Mutations in a helical minibinder against a Flavobacteriaceae HEPN domain-containing protein

Target sequence: MGTFAEHITQSRNNLDFLSKVNTNINNSWDWQVTVCFYSALHLMNAHIVSKTHKNYLSHNQVAEVINPFNSLSVAKLDEETYLSYNKLVQLSRRARYLLSENFTKKGIVDVQPACITYSKHFKKSIYHLDKVLSFICKNYNVNFGKINISCIDLKGLEYTYFTIS

Starting binder sequence: MSKELEKPVEDFFKDLRKHIKSDLKDDFEKALRGSSSSDKDEEKKKYKKAKKEAEKRLNKAEKNFLEAVKKNQ

In silico complex, binder last:
């Protein structure tokens, strides 16, 4: 089981990794979107551990526990933060989902091709990740520094946890 | 420089493997509950195939990522 501190540490490592990938690896928007999501997943697990002493590795299990309409959960979120987490899930699945969607129904087994990820999708990921980070920093005594990233579609936008160059 | 990026790549993929494996297990368990008949063996076969394919794709993605890191150094 991961602790609150371990989940925060992994999220920081993922954010540092995101900056390095953004700076050093061209044409990697699909992976940058993916790293954004898994940073948020650990942030949500930090919240869940704080409230329940449990954590979850599955996207759907995390989403069920933080759902504002789950009347049985002590870890439910406000609607804005929950919507941001779900958007990050959607963007990551669009870009890089490896196999779980291929179990759906009608016996389809083949891996669906990933959709092409553009810098516009990364912009959406940064917007939503900034919201998730804000929730964590506001509700827990945790500080995140600003992460340096470059993206043409982010020009002219201001973020709490990202420095746009 | 490349050593500075290789460890972060390895760390990220180590963590990612845990999450992907858990997602597959969760989907499998949901499929079993939806199978109210004798088709549980077929769902298990699909799950084993999906695990193998996911491991294959994750290994390839990490390898390609590490190669890209080395080329950009």
């Amino acid at each position: 089981m991961g602790t609150f501190a371990e989940h925060i540490t992994q999220s920081r490592n993922n954010l540092d990794f995101l900056s390095k990938v953004n700076t050093n690896i061209n044409n990697s928007w699909d992976w940058q979107v993916t790293v954004c999501f898994y940073s948020a997943l650990h942030l949500m697990n930090a919240h869940i551990v704080s409230k329940t002493h449990k954590n979850y590795l599955s996207h759907n299990q995390v989403a069920e526990v933080i759902n504002p309409f789950n009347s049985l959960s002590v870890a439910k979120l406000d609607e804005e933060t929950y919507l941001s987490y779900n958007k990050l899930v959607q963007l990551s699945r669009r870009a890089r989902y490896l196999l779980s969607e291929n179990f759906t129904k009608k016996g389809i087994v083949d891996v669906q091709p990933a959709c092409i990820t553009y810098s516009k999708h990364f912009k959406k990921s940064i917007y939503h990740l900034d919201k998730v980070l804000s929730f964590i920093c506001k509700n827990y005594n945790v500080n995140f520094g600003k992460i340096n990233i470059s993206c043409i579609d982010l020009k002219g936008l201001e973020y709490t946890y990202f420095t746009i160059s | 420089m490349s050593k500075e990026l290789e460890k972060p790549v390895e760390d990220f993929f180590k963590d990612l493997r845990k999450h992907i494996k858990s997602d597959l297990k969760d989907d499998f368990e949901k499929a079993l509950r939806g199978s109210s008949s004798s088709d549980k063996d077929e769902e298990k076969k699909k799950y084993k195939k999906a695990k193998k394919e996911a491991e294959k794709r994750l290994n390839k993605a990490e390898k390609n990522f590490l190669e890209a890191v080395k080329k950009n150094q």

The site is mostly helical. Target F17, V21, I25, W31, V35 and Y38 form a hydrophobic surface, bordered by polar Q10, K20, N24 and H42, and the L57–S58 loop leads on to H59 and E64. Binder helix 1 runs along the site, while helix 2 contributes near target W31 and I25. All structures and binding effects here are computed, not measured. Each trial mutates the running best, initially the starting binder.

1. S22A+F65W is predicted to weaken binding. Binder A22 cannot make the serine's hydrogen bond to the target S58 backbone. In helix 2, W65 keeps the phenylalanine's contacts with target F17, V21, I25 and W31 and adds V35, but the pose shifts and binder P8 leaves target F17. The larger ring may crowd this surface.

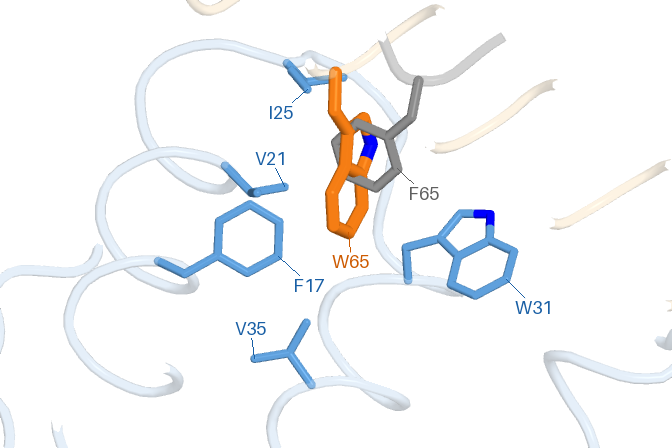
F65W beside target F17, V21, I25, W31 and V35, with the old side chain gray, the new one orange and target residues blue. Each close-up shows one of several predicted models, with close polar atoms joined by dashes; a bond that most other predictions lack is treated as absent in the text.

2. With V9Y+E53M, predicted affinity falls sharply. Binder Y9 rests on target F17, as valine does, and M53 gains contact with target V111. However, binder H19 and D23 lose hydrogen bonds to target H42 and H59, respectively, which may outweigh the added packing.

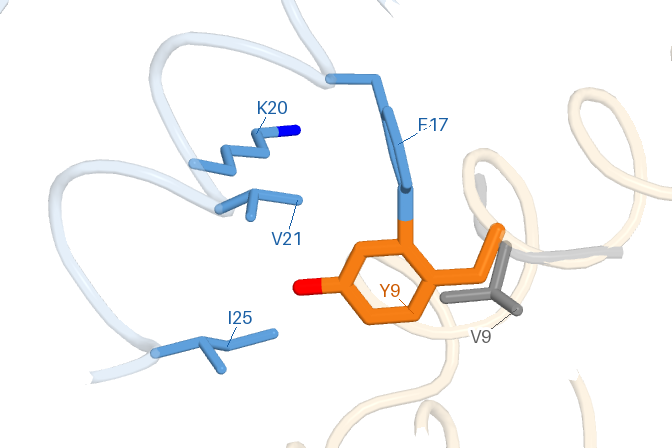
V9Y with target F17, K20, V21 and I25.

3. S22D+L24M+R57M+N72D is predicted to impair binding. Binder D22 and M24 preserve their predecessors' contacts, and M57 reaches target Y97. Near the end of helix 2, D72 gives up the asparagine's packing and backbone hydrogen bond with target N24. Aspartate lacks the amide's donor group, one possible cause of the decline.

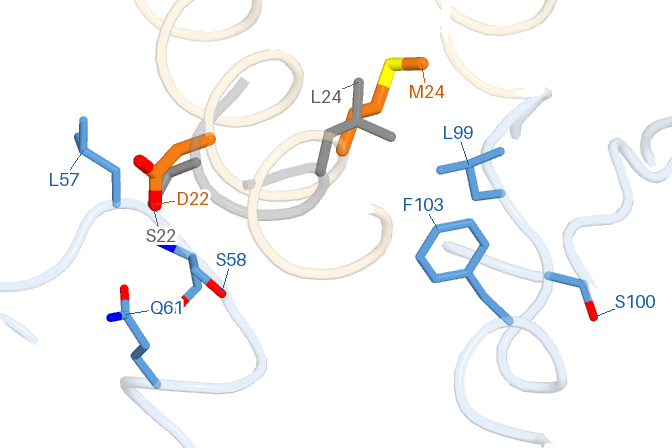
S22D and L24M with target L57, S58, Q61, L99, S100 and F103.

4. L5N+V9L+L16F+Y47F is much less likely to bind, by the model. Polar binder N5 abandons the leucine's contacts with target K20 and N24, while L9 stays on F17. Binder F16 adds target T34 to W31 and Y38, and F47 meets target V109. The pose shifts and the bond between binder H19 and target H42 breaks, perhaps because the larger residue 16 displaces the helix.

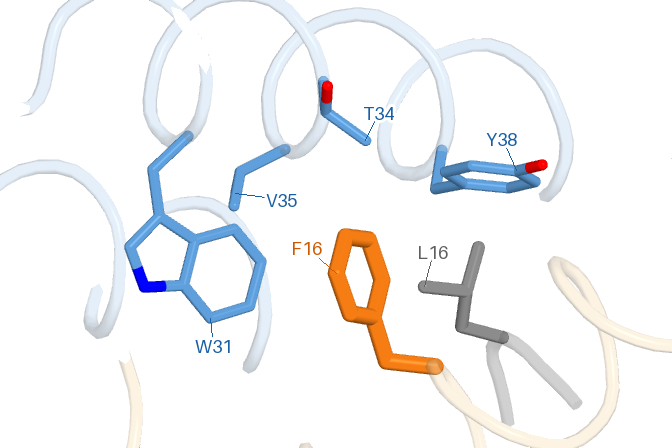
L16F with target W31, T34, V35 and Y38.

5. F12L+D23N+R57K+F65Y greatly reduces predicted binding. The model finds no reliable placement, so the new contacts cannot be read. In the running best, binder F12 spans target N14, F17, W31, V35 and Y38, and D23 hydrogen-bonds to target H59. Shrinking the ring or removing the charge could be costly, but neither is tested alone.

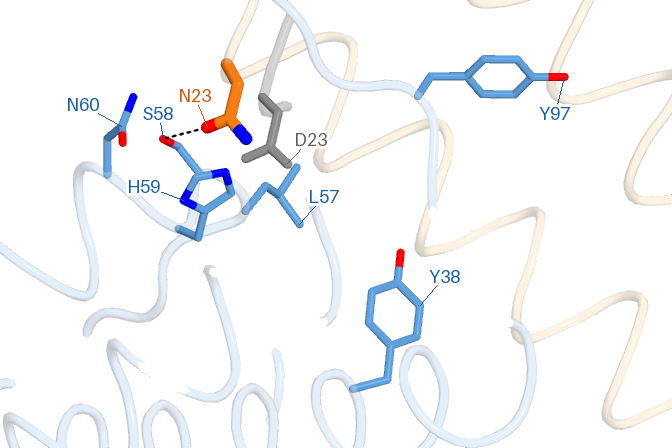
D23N with target Y38, L57, S58, H59, N60 and Y97.

6. Predicted affinity falls with D27N+F65Y. Binder N27 picks up target E101, whereas Y65 keeps target I25 and W31 but loses F17 and V21. A hydroxyl may be hard to accommodate among these nonpolar side chains.

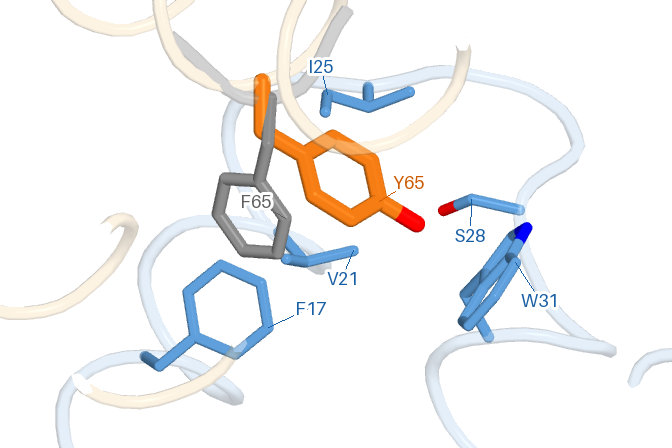
F65Y with target F17, V21, I25, S28 and W31, the old binder superimposed on the new pose.

7. F13R+E53M is predicted to weaken binding. Binder R13 loses the phenylalanine's contact with target W31, and M53 again meets target V111. Hydrogen bonds from binder H19 and S22 to the target L57–S58 backbone disappear, as does the bond to target H42. A charged side chain may be a poor substitute for the ring beside W31, although E53M could also contribute.

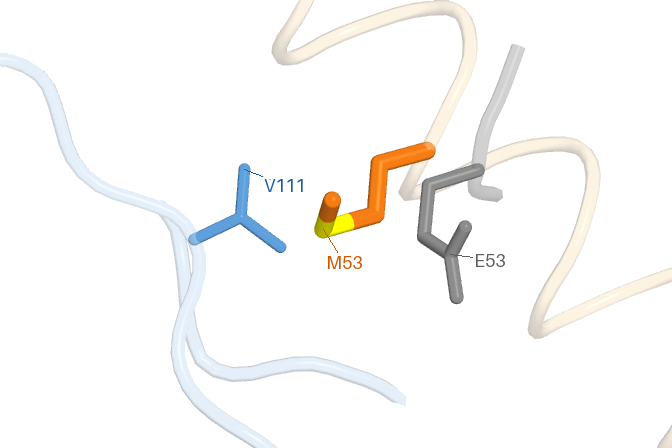
E53M with target V111, the old binder superimposed on the new pose.

8. D11N+D26S leaves predicted binding essentially unchanged, and the pair is not kept. Binder N11 hydrogen-bonds to target Q10, as aspartate does. The shorter S26 loses its hydrogen bond to target S58 and only grazes it, while binder D27 gains target F103. The S58 bond seems dispensable in this combination.

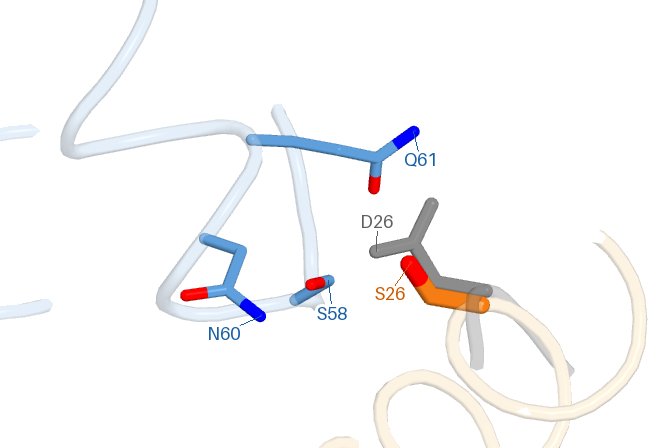
D26S with target S58, N60 and Q61.

9. D11H+D23I+Y47V+N72V is predicted to impair binding severely. No dependable complex emerges. The mutations replace the binder side chains that hydrogen-bond to target Q10, H59 and N24, and neither I23 nor V72 has a polar group to offer. Both this design and that of trial 5 lack binder D23, which suggests a role for it without isolating one.

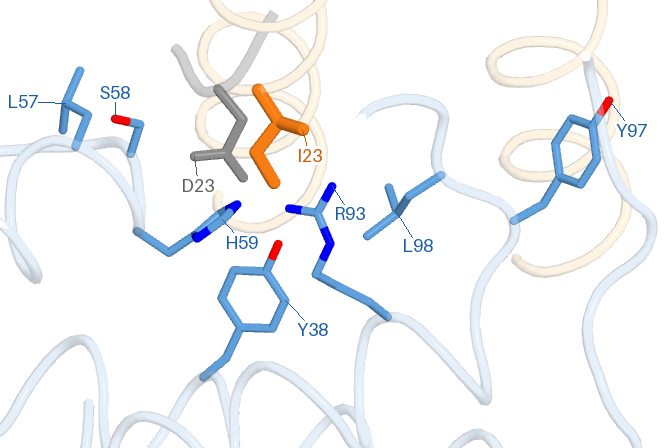
D23I with target Y38, L57, S58, H59, R93, Y97 and L98.

10. With E4R+L16Q, predicted binding is strongly reduced. Binder E4 only skims target K20, and R4 finds no lasting partner. Binder Q16 retains target Y38 but loses W31. A polar amide probably fits between these aromatic rings less well than leucine does.

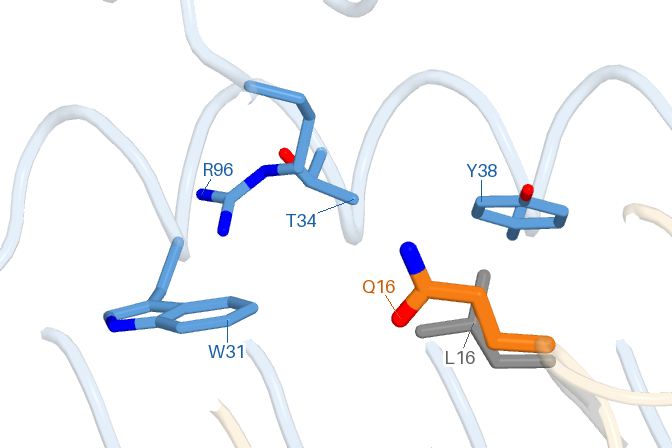
L16Q with target W31, T34, Y38 and R96.

11. D11N+F65M is predicted to strengthen binding and becomes the running best. Binder N11 has no stable bond to target Q10 here, and M65 contacts target F17, I25 and W31 but no longer V21. The contacts alone do not explain the gain. Because D11N is part of a neutral pair in trial 8, methionine is the likelier source, perhaps adapting to the surface better than a rigid ring.

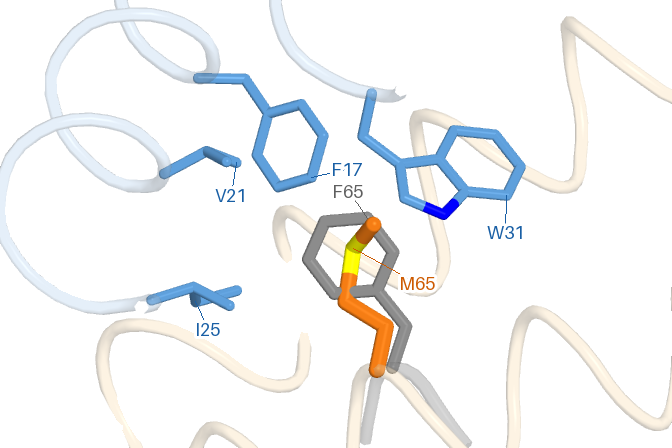
F65M with target F17, V21, I25 and W31.

12. Predicted affinity drops steeply with M1L+I20M+S22P+E43S. Binder L1 and M20 make no sustained target contact, and S43 bonds to the target G107 backbone. Binder P22 keeps target L57 but loses S58. The pose shifts, and binder H19 loses its hydrogen bonds to target H42 and L57. Proline lacks a backbone NH and may distort this part of helix 1.

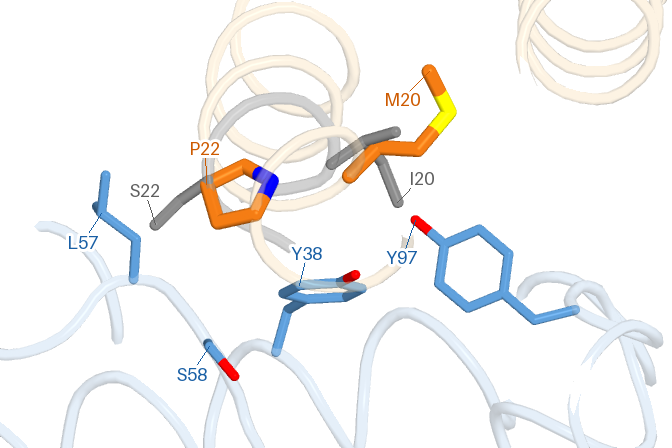
S22P and I20M with target Y38, L57, S58 and Y97.

13. P8W+H19Y+D26L+F28E is far less likely to bind, by the model. Binder W8 extends from target F17 to N13 and K20. Binder Y19 reaches target H59 and bonds to N45, but forfeits the histidine's hydrogen bonds to H42 and the L57 backbone. Binder L26 loses target S58, and E28 stays off the interface. Broader packing may not compensate for the lost polar pairings.

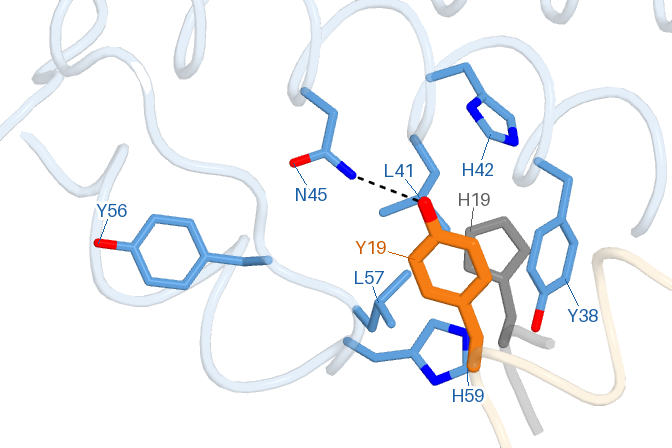
H19Y with target Y38, L41, H42, N45, Y56, L57 and H59.

14. L5F+P8M+F28Y+N72S is predicted to improve binding and is carried forward as the running best. Early in helix 1, binder F5 adds target F17, V21 and I25 to the leucine's K20 and N24, while M8 extends from target F17 to D16 and K20. Binder Y28 has no stable target contact, and S72 touches target N24 without the former hydrogen bond. Fuller nonpolar coverage around target F17 is a plausible explanation, though no mutation is isolated.

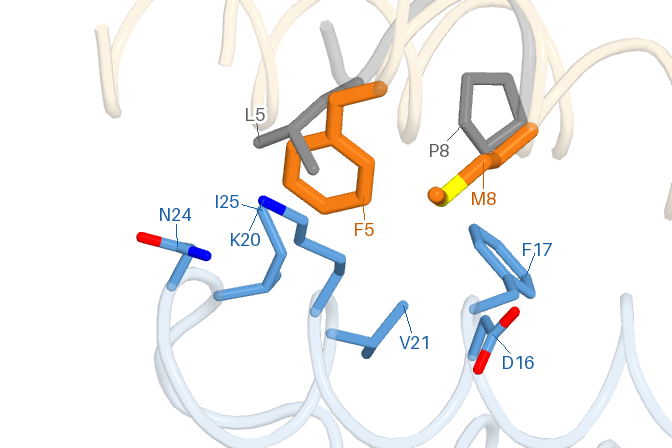
L5F and P8M with target D16, F17, K20, V21, N24 and I25.

15. M8E+D15S+D26L+R57L is predicted to weaken binding greatly. Binder E8 forms a salt bridge with target K20 but leaves D16, and binder L57 meets target L98. Binder S15 loses the aspartate's contact with target Q10 and hydrogen bond to H42, while L26 releases target S58. These losses may outweigh the salt bridge, which also brings a negative charge near target D16.

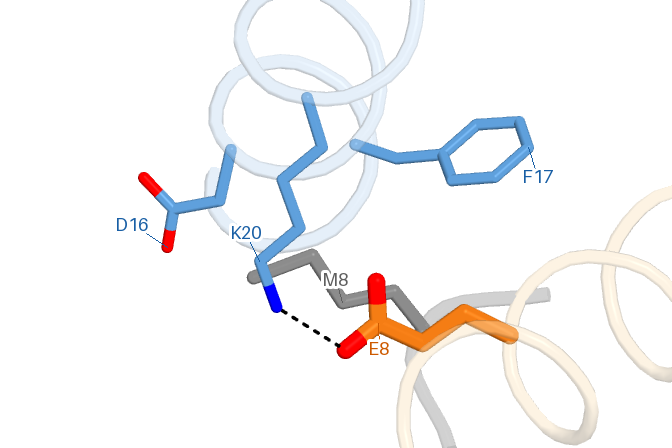
M8E with target D16, F17 and K20.

16. I20V+S22A makes no appreciable difference to predicted affinity, and the running best stands. Binder residue 20 is marginal to the interface with either side chain. Binder A22 still lies against target L57 and S58, without the serine's hydrogen bond. This tolerance points to F65W as the likelier liability in trial 1, although the backgrounds differ.

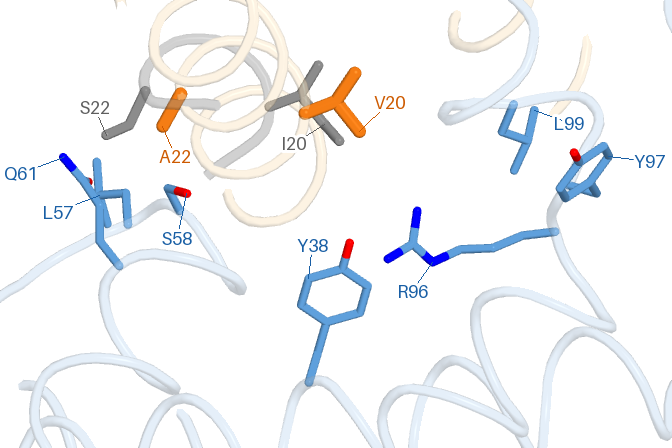
S22A and I20V with target Y38, L57, S58, Q61, R96, Y97 and L99.

17. Predicted binding is reduced by I20S+K30L. Binder S20, like valine before it, only brushes target L99, while L30 cannot form the lysine's salt bridge with target E64. The missing charge pair is a likely cause, but serine might also destabilize the binder's helix.

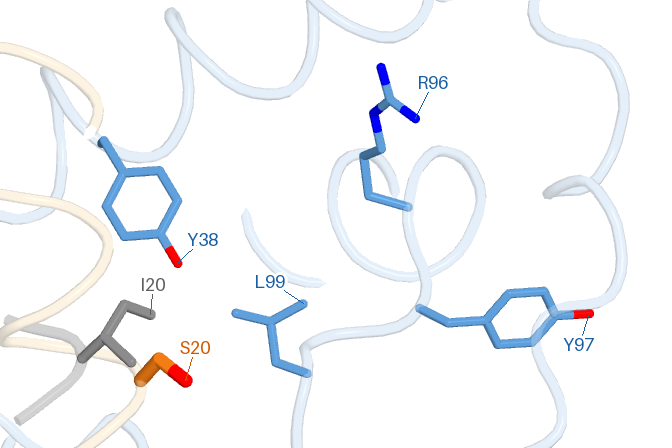
I20S with target Y38, R96, Y97 and L99.

18. N11Q+L16V+A61Y+M65V is predicted to impair binding markedly. Binder Q11 loses the hydrogen bond to target Q10 that N11 regains in trial 14, and Y61 adds target R96 to its W31 contact. Binder V16 no longer reaches target W31, nor V65 target F17. Binder F12 and F13 also leave W31, suggesting that the short valines and bulky tyrosine disrupt packing around this tryptophan.

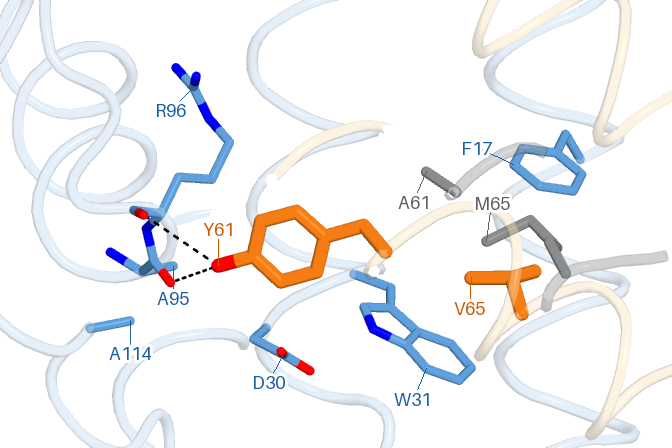
A61Y and M65V with target F17, D30, W31, A95, R96 and A114.

The best design overall is that of trial 14, carrying L5F+P8M+D11N+F28Y+F65M+N72S. Its predicted binding is far better than the starting binder's, and its interface is modelled with confidence.

Final binder sequence: MSKEFEKMVENFFKDLRKHIKSDLKDDYEKALRGSSSSDKDEEKKKYKKAKKEAEKRLNKAEKNMLEAVKKSQ

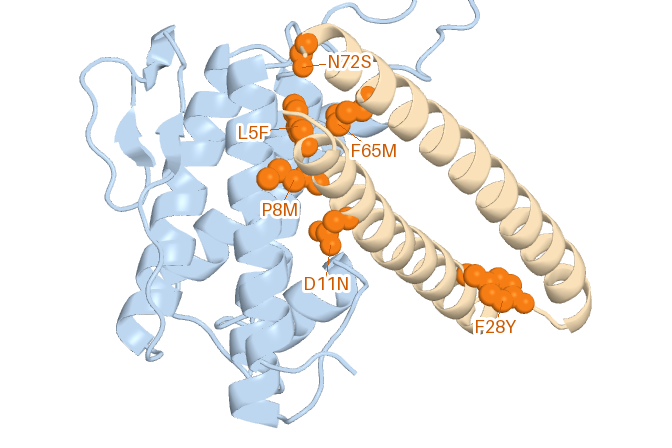
The final complex, with the target pale blue, the binder pale orange and side chains that differ from the start shown as orange spheres.

The predictions favor well-fitted nonpolar side chains over target F17 and W31. Binder F5, M8 and V9 cover F17, while F12 spans both residues and Y38. Around target W31, the favored set is binder F13, L16, a small A61 and a flexible M65. Farther along helix 1, the model favors polar partners: binder D15 and H19 for target H42, H19 also for the L57 backbone, D23 for H59 and K30 for E64. Binder positions 11, 20, 22 and 26 tolerate certain conservative or smaller replacements.

Because every trial combines mutations, individual preferences remain inferences. The predictions argue against polar or charged residues at binder positions 5, 13 and 16, a ring or a short valine at 16, tryptophan or tyrosine at 65, and proline at 22. They also disfavor gaining extra packing at the cost of the hydrogen bonds to target H42 and H59.